The target is an ATP-binding protein from Streptomyces: MRFTSTPRGARLARRLAAVRLDSWGIPYGTDAHDAIVLIVAELTANAVVHGHVPGRDFHLRLHLHADARSTTARAEVTDTRGERVPPRPGAIAPAPEVAESGRGLLLVAGLATRWDWHPRPDGPGKTVWAEYEVQAEPHAHLPHA

The starting design is a 63-residue minibinder: MLPVRVRPADGSAVDPEADLTIRYNDEGEIEITLSVRITVTEVSSSGSSRTSTAEFTRRYRFR

This is the structural model for those sequences.
């Protein structure tokens, strides 16, 4: 089945990420799961919109990192286009003629604990990343039984 | 409700990671390669550590 060109790849990536999050202990139906999946959807849609050329790749990396008090989910989306770069965090203007990518980053800024971007070190393109932090139970330094 | 992984004080860890690569092939189909890697760090009673990794890869194709 062919979908509309935008953001077909992003939609598929979102679904696969949701399965991974559920298997990693962030189950469907939780606020954290929904927030992370929505962040992934926006980041990947941004990459797909700029790459309408067949054969263009984008890469999603999703991982969890835990410390004593929290778990952080990190999503990184890398494209190979050297086109427009996103604004920095805090510089996103709520412009009325907002491009799809600009509107999506407003959502990411509202959901993510932190986000930013950097140029791809190995060639043209950029990585946009976002982290979502989930606090553990408020049992300071006490282990669970 | 959300299971939260707490890193043990000895530095032991289970860290999952997923990589998706999305491309169009020569026939205009979307190909997705999913690689999942789980890194386990084990720390012995002597304080030495050992890291091992399990990986699997799946490929999907969509018209």
């Amino acid at each position: 089945m062919r979908f509309t060109s935008t953001p077909r790849g992003a939609r598929l990536a979102r679904r696969l990420a949701a399965v991974r999050l559920d298997s990693w202990g962030i189950p469907y139906g939780t606020d954290a799961h929904d927030a992370i999946v929505l962040i992934v959807a926006e980041l990947t849609a941004n990459a797909v919109v700029h790459g309408h050329v067949p054969g263009r790749d984008f890469h999603l990396r999703l991982h969890l990192h835990a410390d004593a008090r929290s778990t952080t989910a990190r999503a990184e989306v890398t494209d190979t286009r050297g086109e427009r770069v996103p604004p920095r965090p805090g510089a996103i203007a709520p412009a009325p003629e907002v491009a799809e990518s600009g509107r999506g980053l407003l959502l990411v800024a509202g959901l993510a604990t932190r986000w930013d971007w950097h140029p791809r070190p190995d060639g043209p393109g950029k990585t946009v990343w976002a982290e979502y932090e989930v606090q553990a139970e408020p049992h300071a330094h006490l282990p669970h039984a | 409700m959300l299971p939260v992984r707490v890193r043990p004080a000895d530095g032991s860890a289970v860290d999952p990671e997923a990589d998706l690569t999305i491309r169009y092939n020569d026939e205009g189909e979307i190909e997705i390669t999913l690689s999942v890697r789980i890194t386990v760090t084990e720390v012995s009673s002597s304080g030495s550590s050992r890291t091992s990794t399990a990986e699997f890869t799946r490929r999907y194709r969509f018209r």

The site has two parts. One is a stretch of target strand running from Phe58 to Asp67, which includes His59, Leu60, Arg61, Leu62 and Leu64. The other is a neighboring helical surface that presents Arg8, Gly9, Leu12, Ala13, Leu16, Arg20 and Trp24.

All structures and binding changes here are computed predictions, unconfirmed by measurement. Each step mutates the parent sequence, meaning the best design so far, and is judged against it.

## Step 1: E17P+L20T

Adding E17P+L20T to the binder is predicted to make binding weaker. Neither the starting design nor this variant docks convincingly, so there are no contacts to compare. Both mutations lie in the binder's first strand, where proline removes a backbone hydrogen-bond donor and threonine offers less nonpolar surface than leucine. Either could be costly.

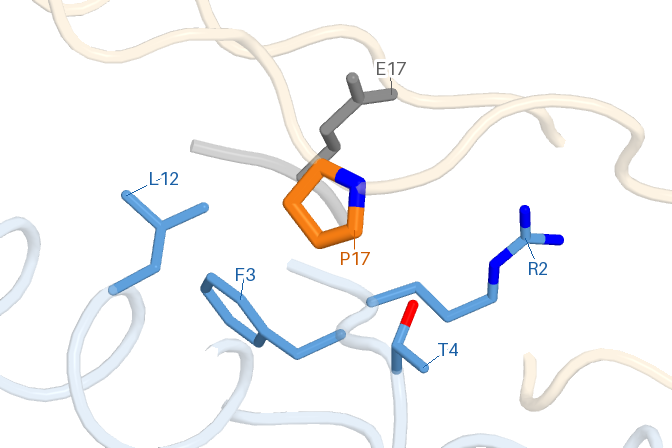
E17P near target Arg2, Phe3, Thr4 and Leu12, with the old binder laid onto the new pose, the old side chain gray, the new one orange and target residues blue. Throughout, dashed lines are the polar contacts of just the one model drawn; the text counts only contacts that most of the models share.

## Step 2: L2K+I30R

The computed verdict on L2K+I30R is a loss. Two hydrophobic binder residues, Leu2 in a loop and Ile30 in the second strand, become positively charged. The binder's placement is uncertain before and after, so contacts cannot explain the result.

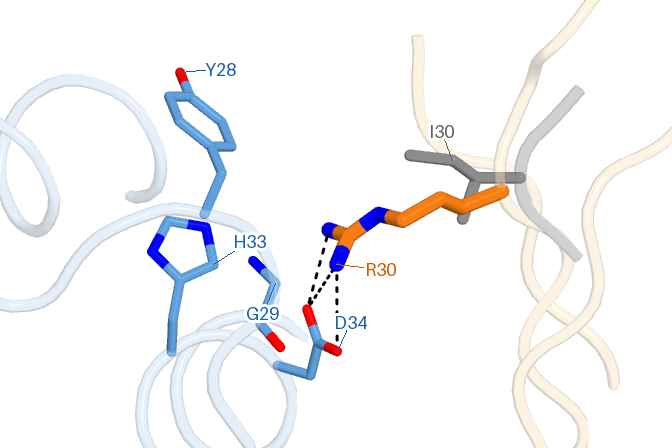
I30R near target Tyr28, Gly29, His33 and Asp34, with the old binder laid onto the new pose.

## Step 3: S12E+S48R

The modelled complex with the S12E+S48R variant is tighter than that with the parent sequence, and the binder now has a well-defined position. Its new Glu12, in the first strand, brushes target Ala66, Asp67 and Ala68, while its Arg48, in the third strand, makes no consistent contact.

Such sparse contacts do not explain the gain. The longer, charged side chains may help the binder's own strands settle, but neither can be credited separately. Both mutations are carried forward.

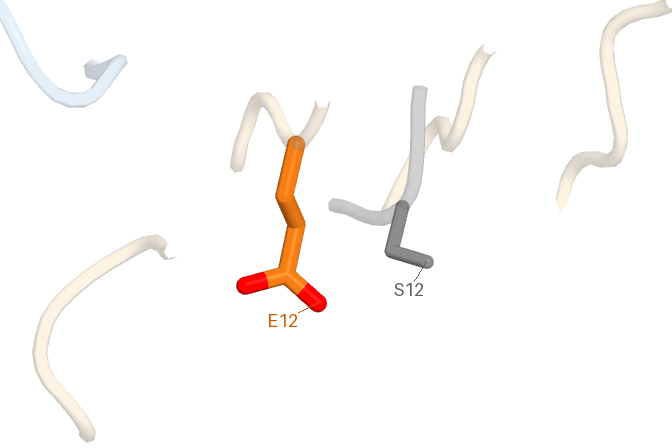
S12E, with no target residue near enough to be drawn.

## Step 4: Y24L+V36I

Predicted affinity for Y24L+V36I is compromised. In the parent sequence, first-strand Tyr24 hydrogen-bonds to the backbone of target Gly9, and second-strand Val36 grazes target Arg20 and Trp24. Leucine has no hydroxyl for that bond, and isoleucine adds bulk near the helix. Either might be why the variant can no longer be placed reliably.

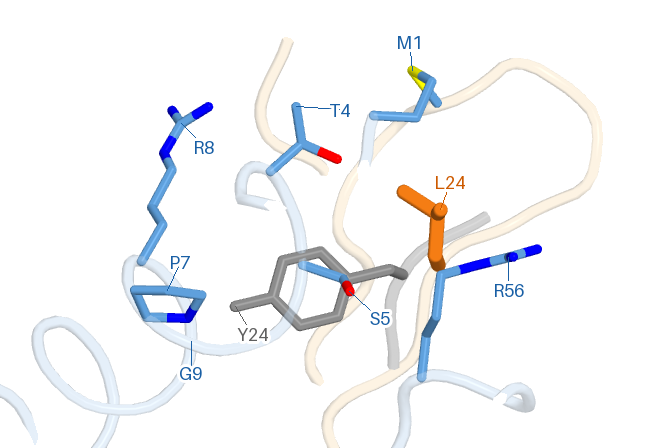
Y24L with target Met1, Thr4, Ser5, Pro7, Arg8, Gly9 and Arg56.

## Step 5: L20M

If L20M is made, the binder is expected to bind far worse. Binder Leu20 engages both parts of the site: it rests against target Leu16 and Leu60, and shares a backbone hydrogen bond with the latter. With methionine, the defined docking disappears. Since both side chains are hydrophobic, shape is the likely issue, with branched leucine fitting this spot better than a longer, more flexible chain.

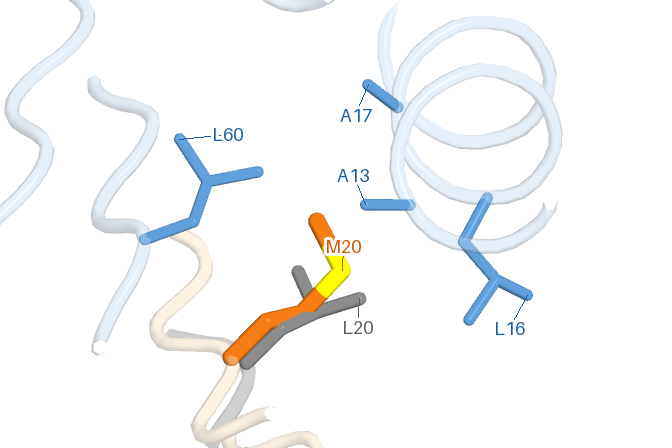
L20M with target Ala13, Leu16, Ala17 and Leu60.

## Step 6: L20M+R63E

Taken as a pair, L20M+R63E appears to disfavor binding in the prediction, and the docking is again uncertain. Arg63, the binder's last residue, originally hydrogen-bonds through its backbone to target Arg8. The loss is smaller than with L20M alone, which suggests that glutamate offsets some damage, perhaps by putting a negative charge near that target arginine. No dependable structure backs this up.

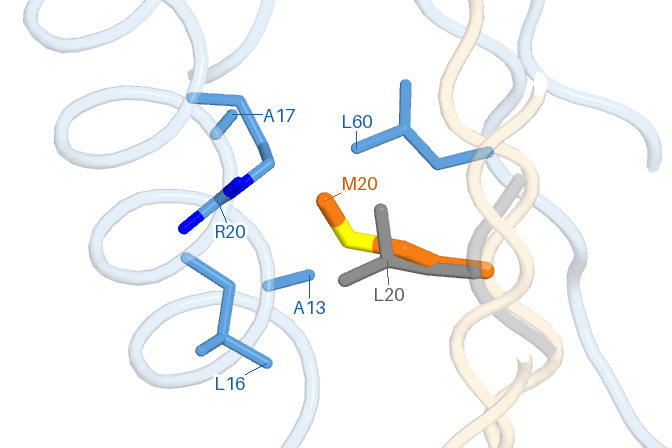
L20M with target Ala13, Leu16, Ala17, Arg20 and Leu60.

## Step 7: V14T+F62W

Adding V14T+F62W is predicted to make binding much weaker. Binder Val14 pairs backbone to backbone with target Ala66, and binder Phe62, in the third strand, leans on target Leu12. The variant finds no settled position. Threonine keeps valine's shape but adds polarity, while tryptophan may be too large to lie against the helix. Their effects cannot be separated here.

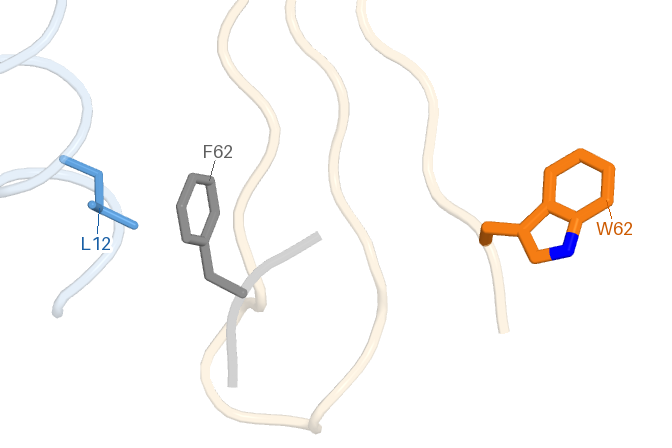
F62W beside target Leu12, with the variant laid onto the parent's pose.

## Step 8: A18V+I32Y

For A18V+I32Y, the computed verdict is a large loss. Binder Ala18 tucks against target Arg20 and Trp24 while its backbone bonds to target Leu62. Binder Ile32, in the second strand, covers target Leu12 and Leu16. Both mutations enlarge side chains already in contact with the helix, so crowding is a plausible reason the variant has no clear binding mode.

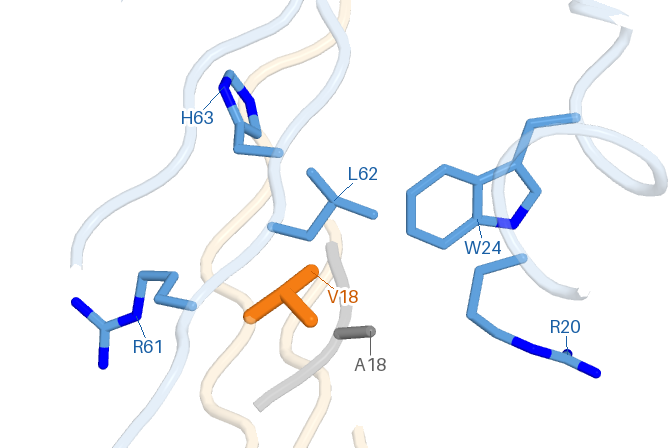
A18V with target Arg20, Trp24, Arg61, Leu62 and His63, overlaid on the parent's pose.

## Step 9: T21A

The T21A variant is predicted to bind far less tightly than the parent sequence, and its placement becomes unreliable. Binder Thr21 makes only glancing contact with target Phe58 and His59, too little to explain the drop. Threonine favors strand geometry more than alanine does, so it may keep its neighbors aligned for backbone bonding with the target.

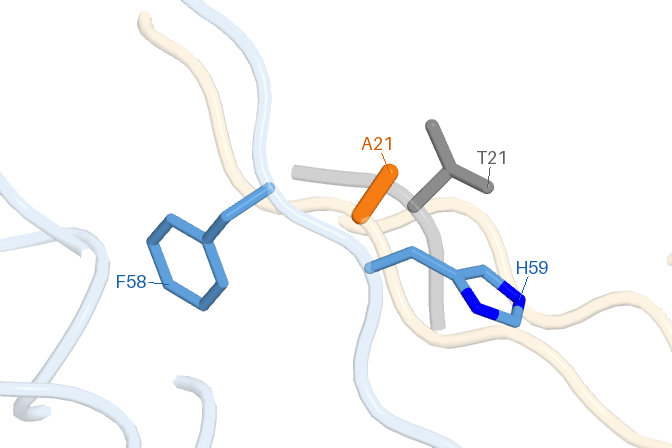
T21A with target Phe58 and His59, overlaid on the parent's pose.

## Step 10: A13V+I32K

Modelled affinity for A13V+I32K is severely compromised, with no trustworthy docking. In the parent sequence, Ala13 skims target His65, Ala66 and Asp67, and Ile32 lies on target Leu12 and Leu16. Burying a lysine against those leucines would probably be expensive. Both Ile32 variants fare badly, although each carries another mutation that could share the blame.

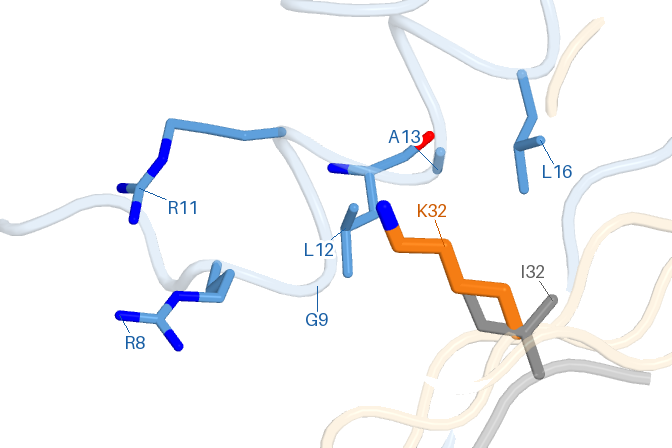
I32K with target Arg8, Gly9, Arg11, Leu12, Ala13 and Leu16, overlaid on the parent's pose.

## Step 11: P16A

If P16A is made, the binder is expected to bind better. Binder Pro16, in the first strand, contacts target Trp24 and Leu64 and forms a backbone hydrogen bond with the latter. Alanine keeps that bond and the tryptophan contact. It gives up the packing against target Leu64, and binder Glu17 also stops resting on target His63.

The gain therefore seems to come from the backbone. Proline lacks an amide hydrogen and fits poorly into a regular sheet, so alanine may let the strands pair more comfortably. P16A joins the parent sequence.

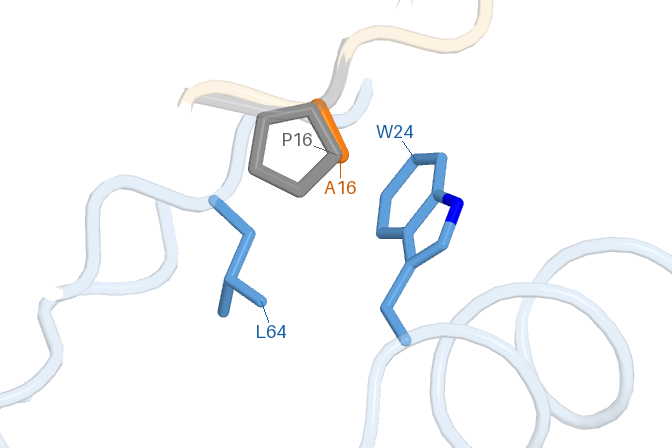
P16A with target Trp24 and Leu64.

## Step 12: M1V+A16V

Taken together, M1V+A16V appears to strongly disfavor binding in the prediction. The mutated positions keep their contacts: binder residue 1 still grazes target Arg20, and residue 16 still meets target Trp24 and bonds to target Leu64. Nearby, however, binder Ala18 loses its packing against target Arg20. A branched valine against the tryptophan may nudge the strand away from the helix, though M1V could also contribute.

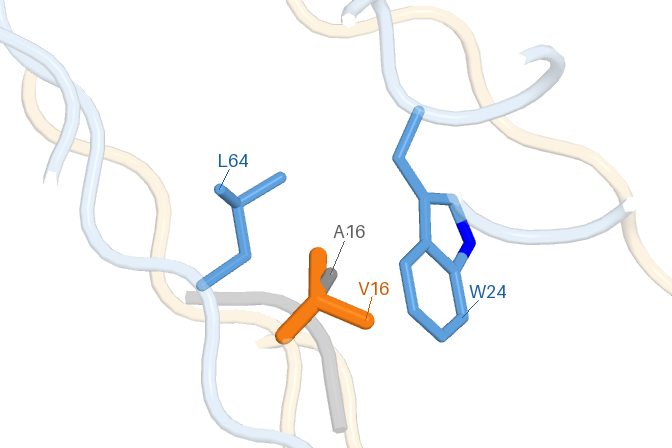
A16V with target Trp24 and Leu64.

## Step 13: D19W+Y24K

Adding D19W+Y24K is predicted to weaken binding greatly. Binder Asp19 hydrogen-bonds to target His59, forms a salt bridge with target Arg61 and lies against both. Binder Tyr24 bonds to the backbone of target Gly9 and, through its own backbone, to target Asp57. The mutations remove both the carboxylate and the tyrosine hydroxyl, which may explain why the variant lacks a defined position.

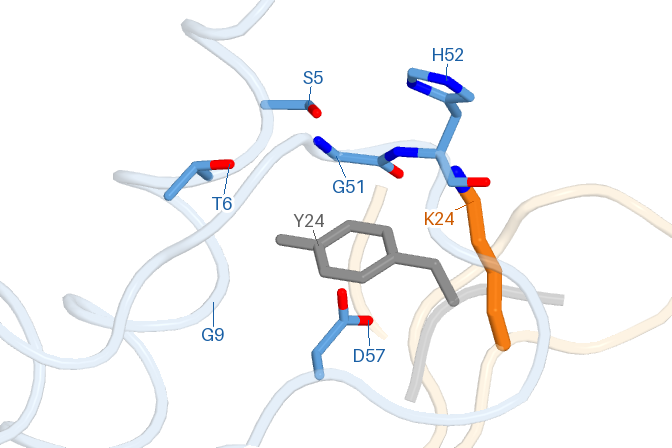
Y24K with target Ser5, Thr6, Gly9, Gly51, His52 and Asp57, overlaid on the parent's pose.

## Step 14: V36I+F62P

The computed verdict on V36I+F62P is a heavy loss, and the docking is unresolved. Proline removes the binder ring that covered target Leu12 and may also distort the third strand. V36I again enlarges a residue that lightly touched target Arg20 and Trp24, but it has not been tested alone, so its share is unknown.

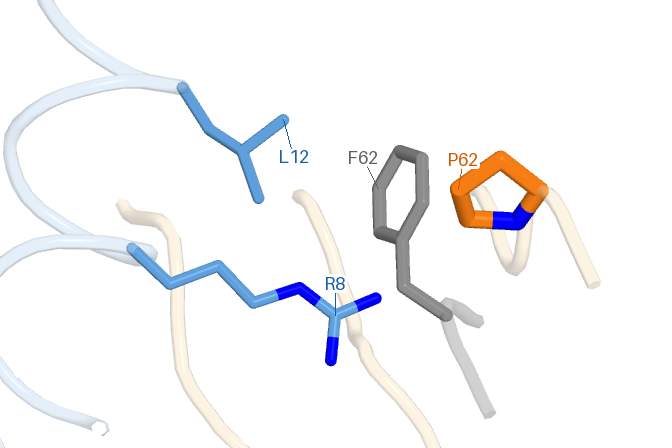
F62P with target Arg8 and Leu12, overlaid on the parent's pose.

## Step 15: E17D+I30L

The modelled complex with E17D+I30L is less tight than that with the parent sequence. Binder Asp17 keeps glutamate's packing and salt bridge with target Arg61. Binder Leu30 keeps isoleucine's contacts with target Arg8 and Leu12 and also reaches target Gly9, while binder Tyr24 loses its hydrogen bond to that glycine. The lost bond may matter, as may the shorter reach of aspartate, but the contacts do not settle it.

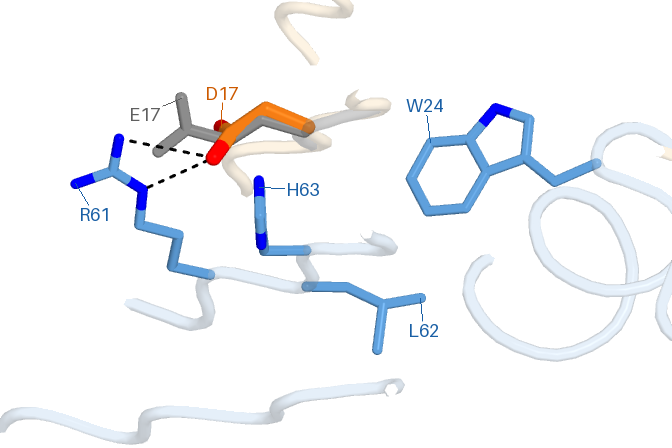
E17D with target Trp24, Arg61, Leu62 and His63.

## Step 16: V4I+I22V

Predicted affinity for V4I+I22V is improved. In the binder's opening loop, Val4 brushed target Ser23, Trp24 and Gly25, whereas Ile4 has no lasting contact. In the first strand, Val22 retains the packing and backbone bond with target Phe58, but meets target Gly9 where isoleucine met target Ala13.

Elsewhere, binder Tyr60 now rests on target Leu16, so the smaller residue 22 may let the sheet settle against the helix, though neither mutation is isolated. Binder Tyr24 loses its bond to target Gly9 here too, suggesting that this bond is dispensable. Both mutations are carried forward.

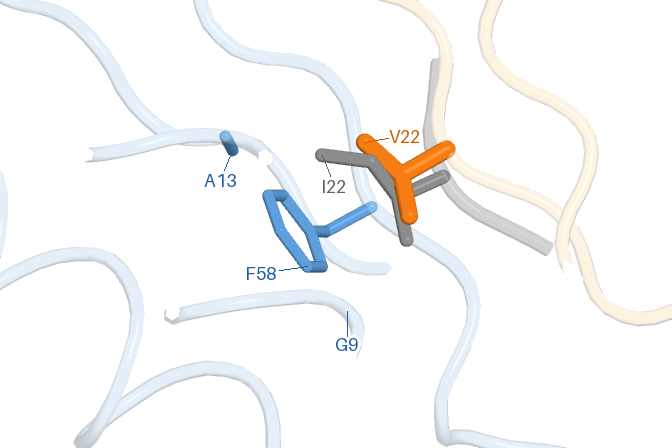
I22V with target Gly9, Ala13 and Phe58.

## Step 17: A18W

If A18W is made, the binder is expected to bind far worse. Tryptophan keeps alanine's contacts with target Arg20 and Trp24 and the backbone bond to target Leu62, and adds packing against target Leu16, Ala17, Leu60 and Leu62. Binder Asp19 also gains packing with target Arg61.

The cost appears further along. Binder Leu20 parts from target Leu16, binder Val22 from target Gly9, and binder Ile30 from target Leu12. The big ring seems to act as a wedge, making contacts of its own while lifting other residues off the helix.

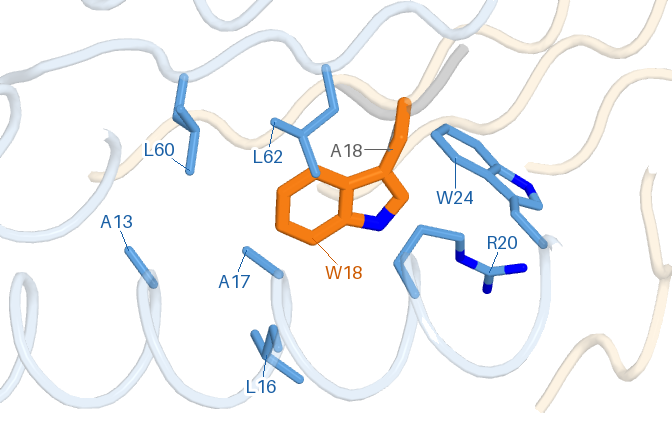
A18W with target Ala13, Leu16, Ala17, Arg20, Trp24, Leu60 and Leu62.

## Step 18: E17L+D19V

Taken as a pair, E17L+D19V is predicted to disfavor binding strongly. Binder Glu17 and Asp19 both form salt bridges with target Arg61, and the aspartate also hydrogen-bonds to target His59. Leucine and valine side chains can do neither, and the variant cannot be placed with confidence. This face of the strand probably needs negative charge, though the importance of each acid alone is unknown.

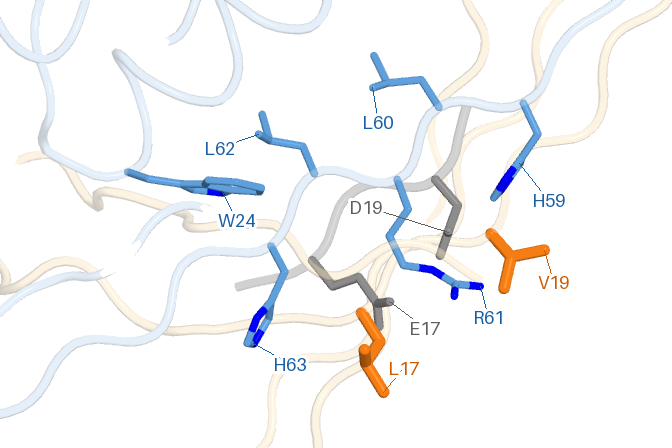
E17L+D19V with target Trp24 and His59 through His63, overlaid on the parent's pose.

## Step 19: L34K+F56Q

Adding L34K+F56Q is expected to make binding much weaker. Binder Leu34, in the second strand, and Phe56, in the third, both lightly touched target Arg20. Now the lysine puts a positive charge close to that arginine, and the glutamine makes no regular contact. Binder Tyr60 also leaves target Leu16.

Binder Asp19 gains packing with target Arg61, and binder Tyr24 and Ile30 gain contacts with target Gly9, but these do not compensate. Charge repulsion is a likely cause, as is the loss of hydrophobic surface from the sheet.

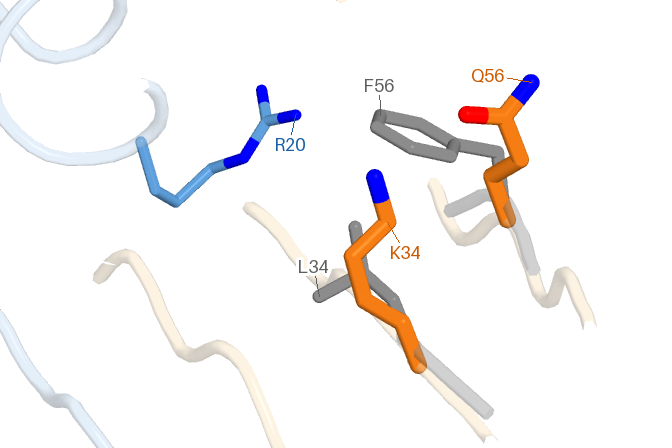
L34K+F56Q with target Arg20.

## The resulting design

The best design comes from step 16 and carries V4I+S12E+P16A+I22V+S48R. It is predicted to bind far better than the starting design, with a confidently modelled interface.

Its sequence is: MLPIRVRPADGEAVDAEADLTVRYNDEGEIEITLSVRITVTEVSSSGRSRTSTAEFTRRYRFR

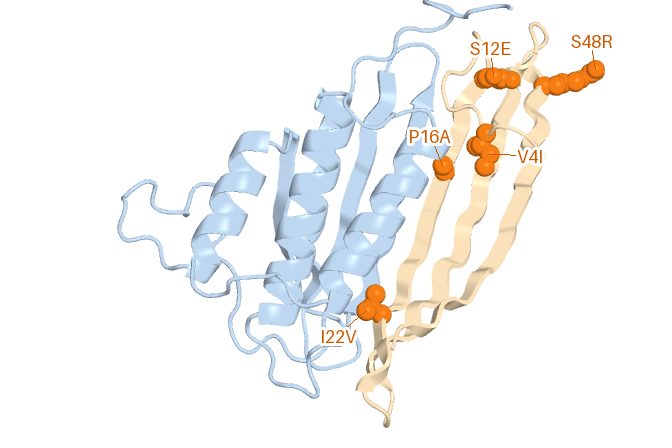
The whole final complex, with the target pale blue, the binder pale orange and the side chains that differ from the start shown as orange spheres.

## What this target wants

The predictions favor a binder that extends the target's sheet. Binder residues 14, 16, 18, 20 and 22 pair through their backbones with target Ala66, Leu64, Leu62, Leu60 and Phe58, respectively. Side-chain size and shape matter along this strand. Single mutations favor alanine over proline at 16, alanine over tryptophan at 18, leucine over methionine at 20 and threonine over alanine at 21. Valine at 22 is favored as part of a pair.

Paired mutations suggest further preferences. Binder Glu17 and Asp19 supply negative charge beside target Arg61, and in the final model binder Asp15 adds hydrogen bonds to target His63 and His65. Toward the helix, binder Ile30, Ile32, Tyr60 and Phe62 provide hydrophobic cover for target Leu12 and Leu16. Binder Glu12 and Arg48 are worth keeping together, although their contacts do not explain why.

The predictions argue against proline in the pairing strand, bulk at binder positions 16 and 18, removal of the acidic pair, and positive charge facing the helix's leucines or target Arg20. They favor an even fit along the whole site over extra contacts at any one position.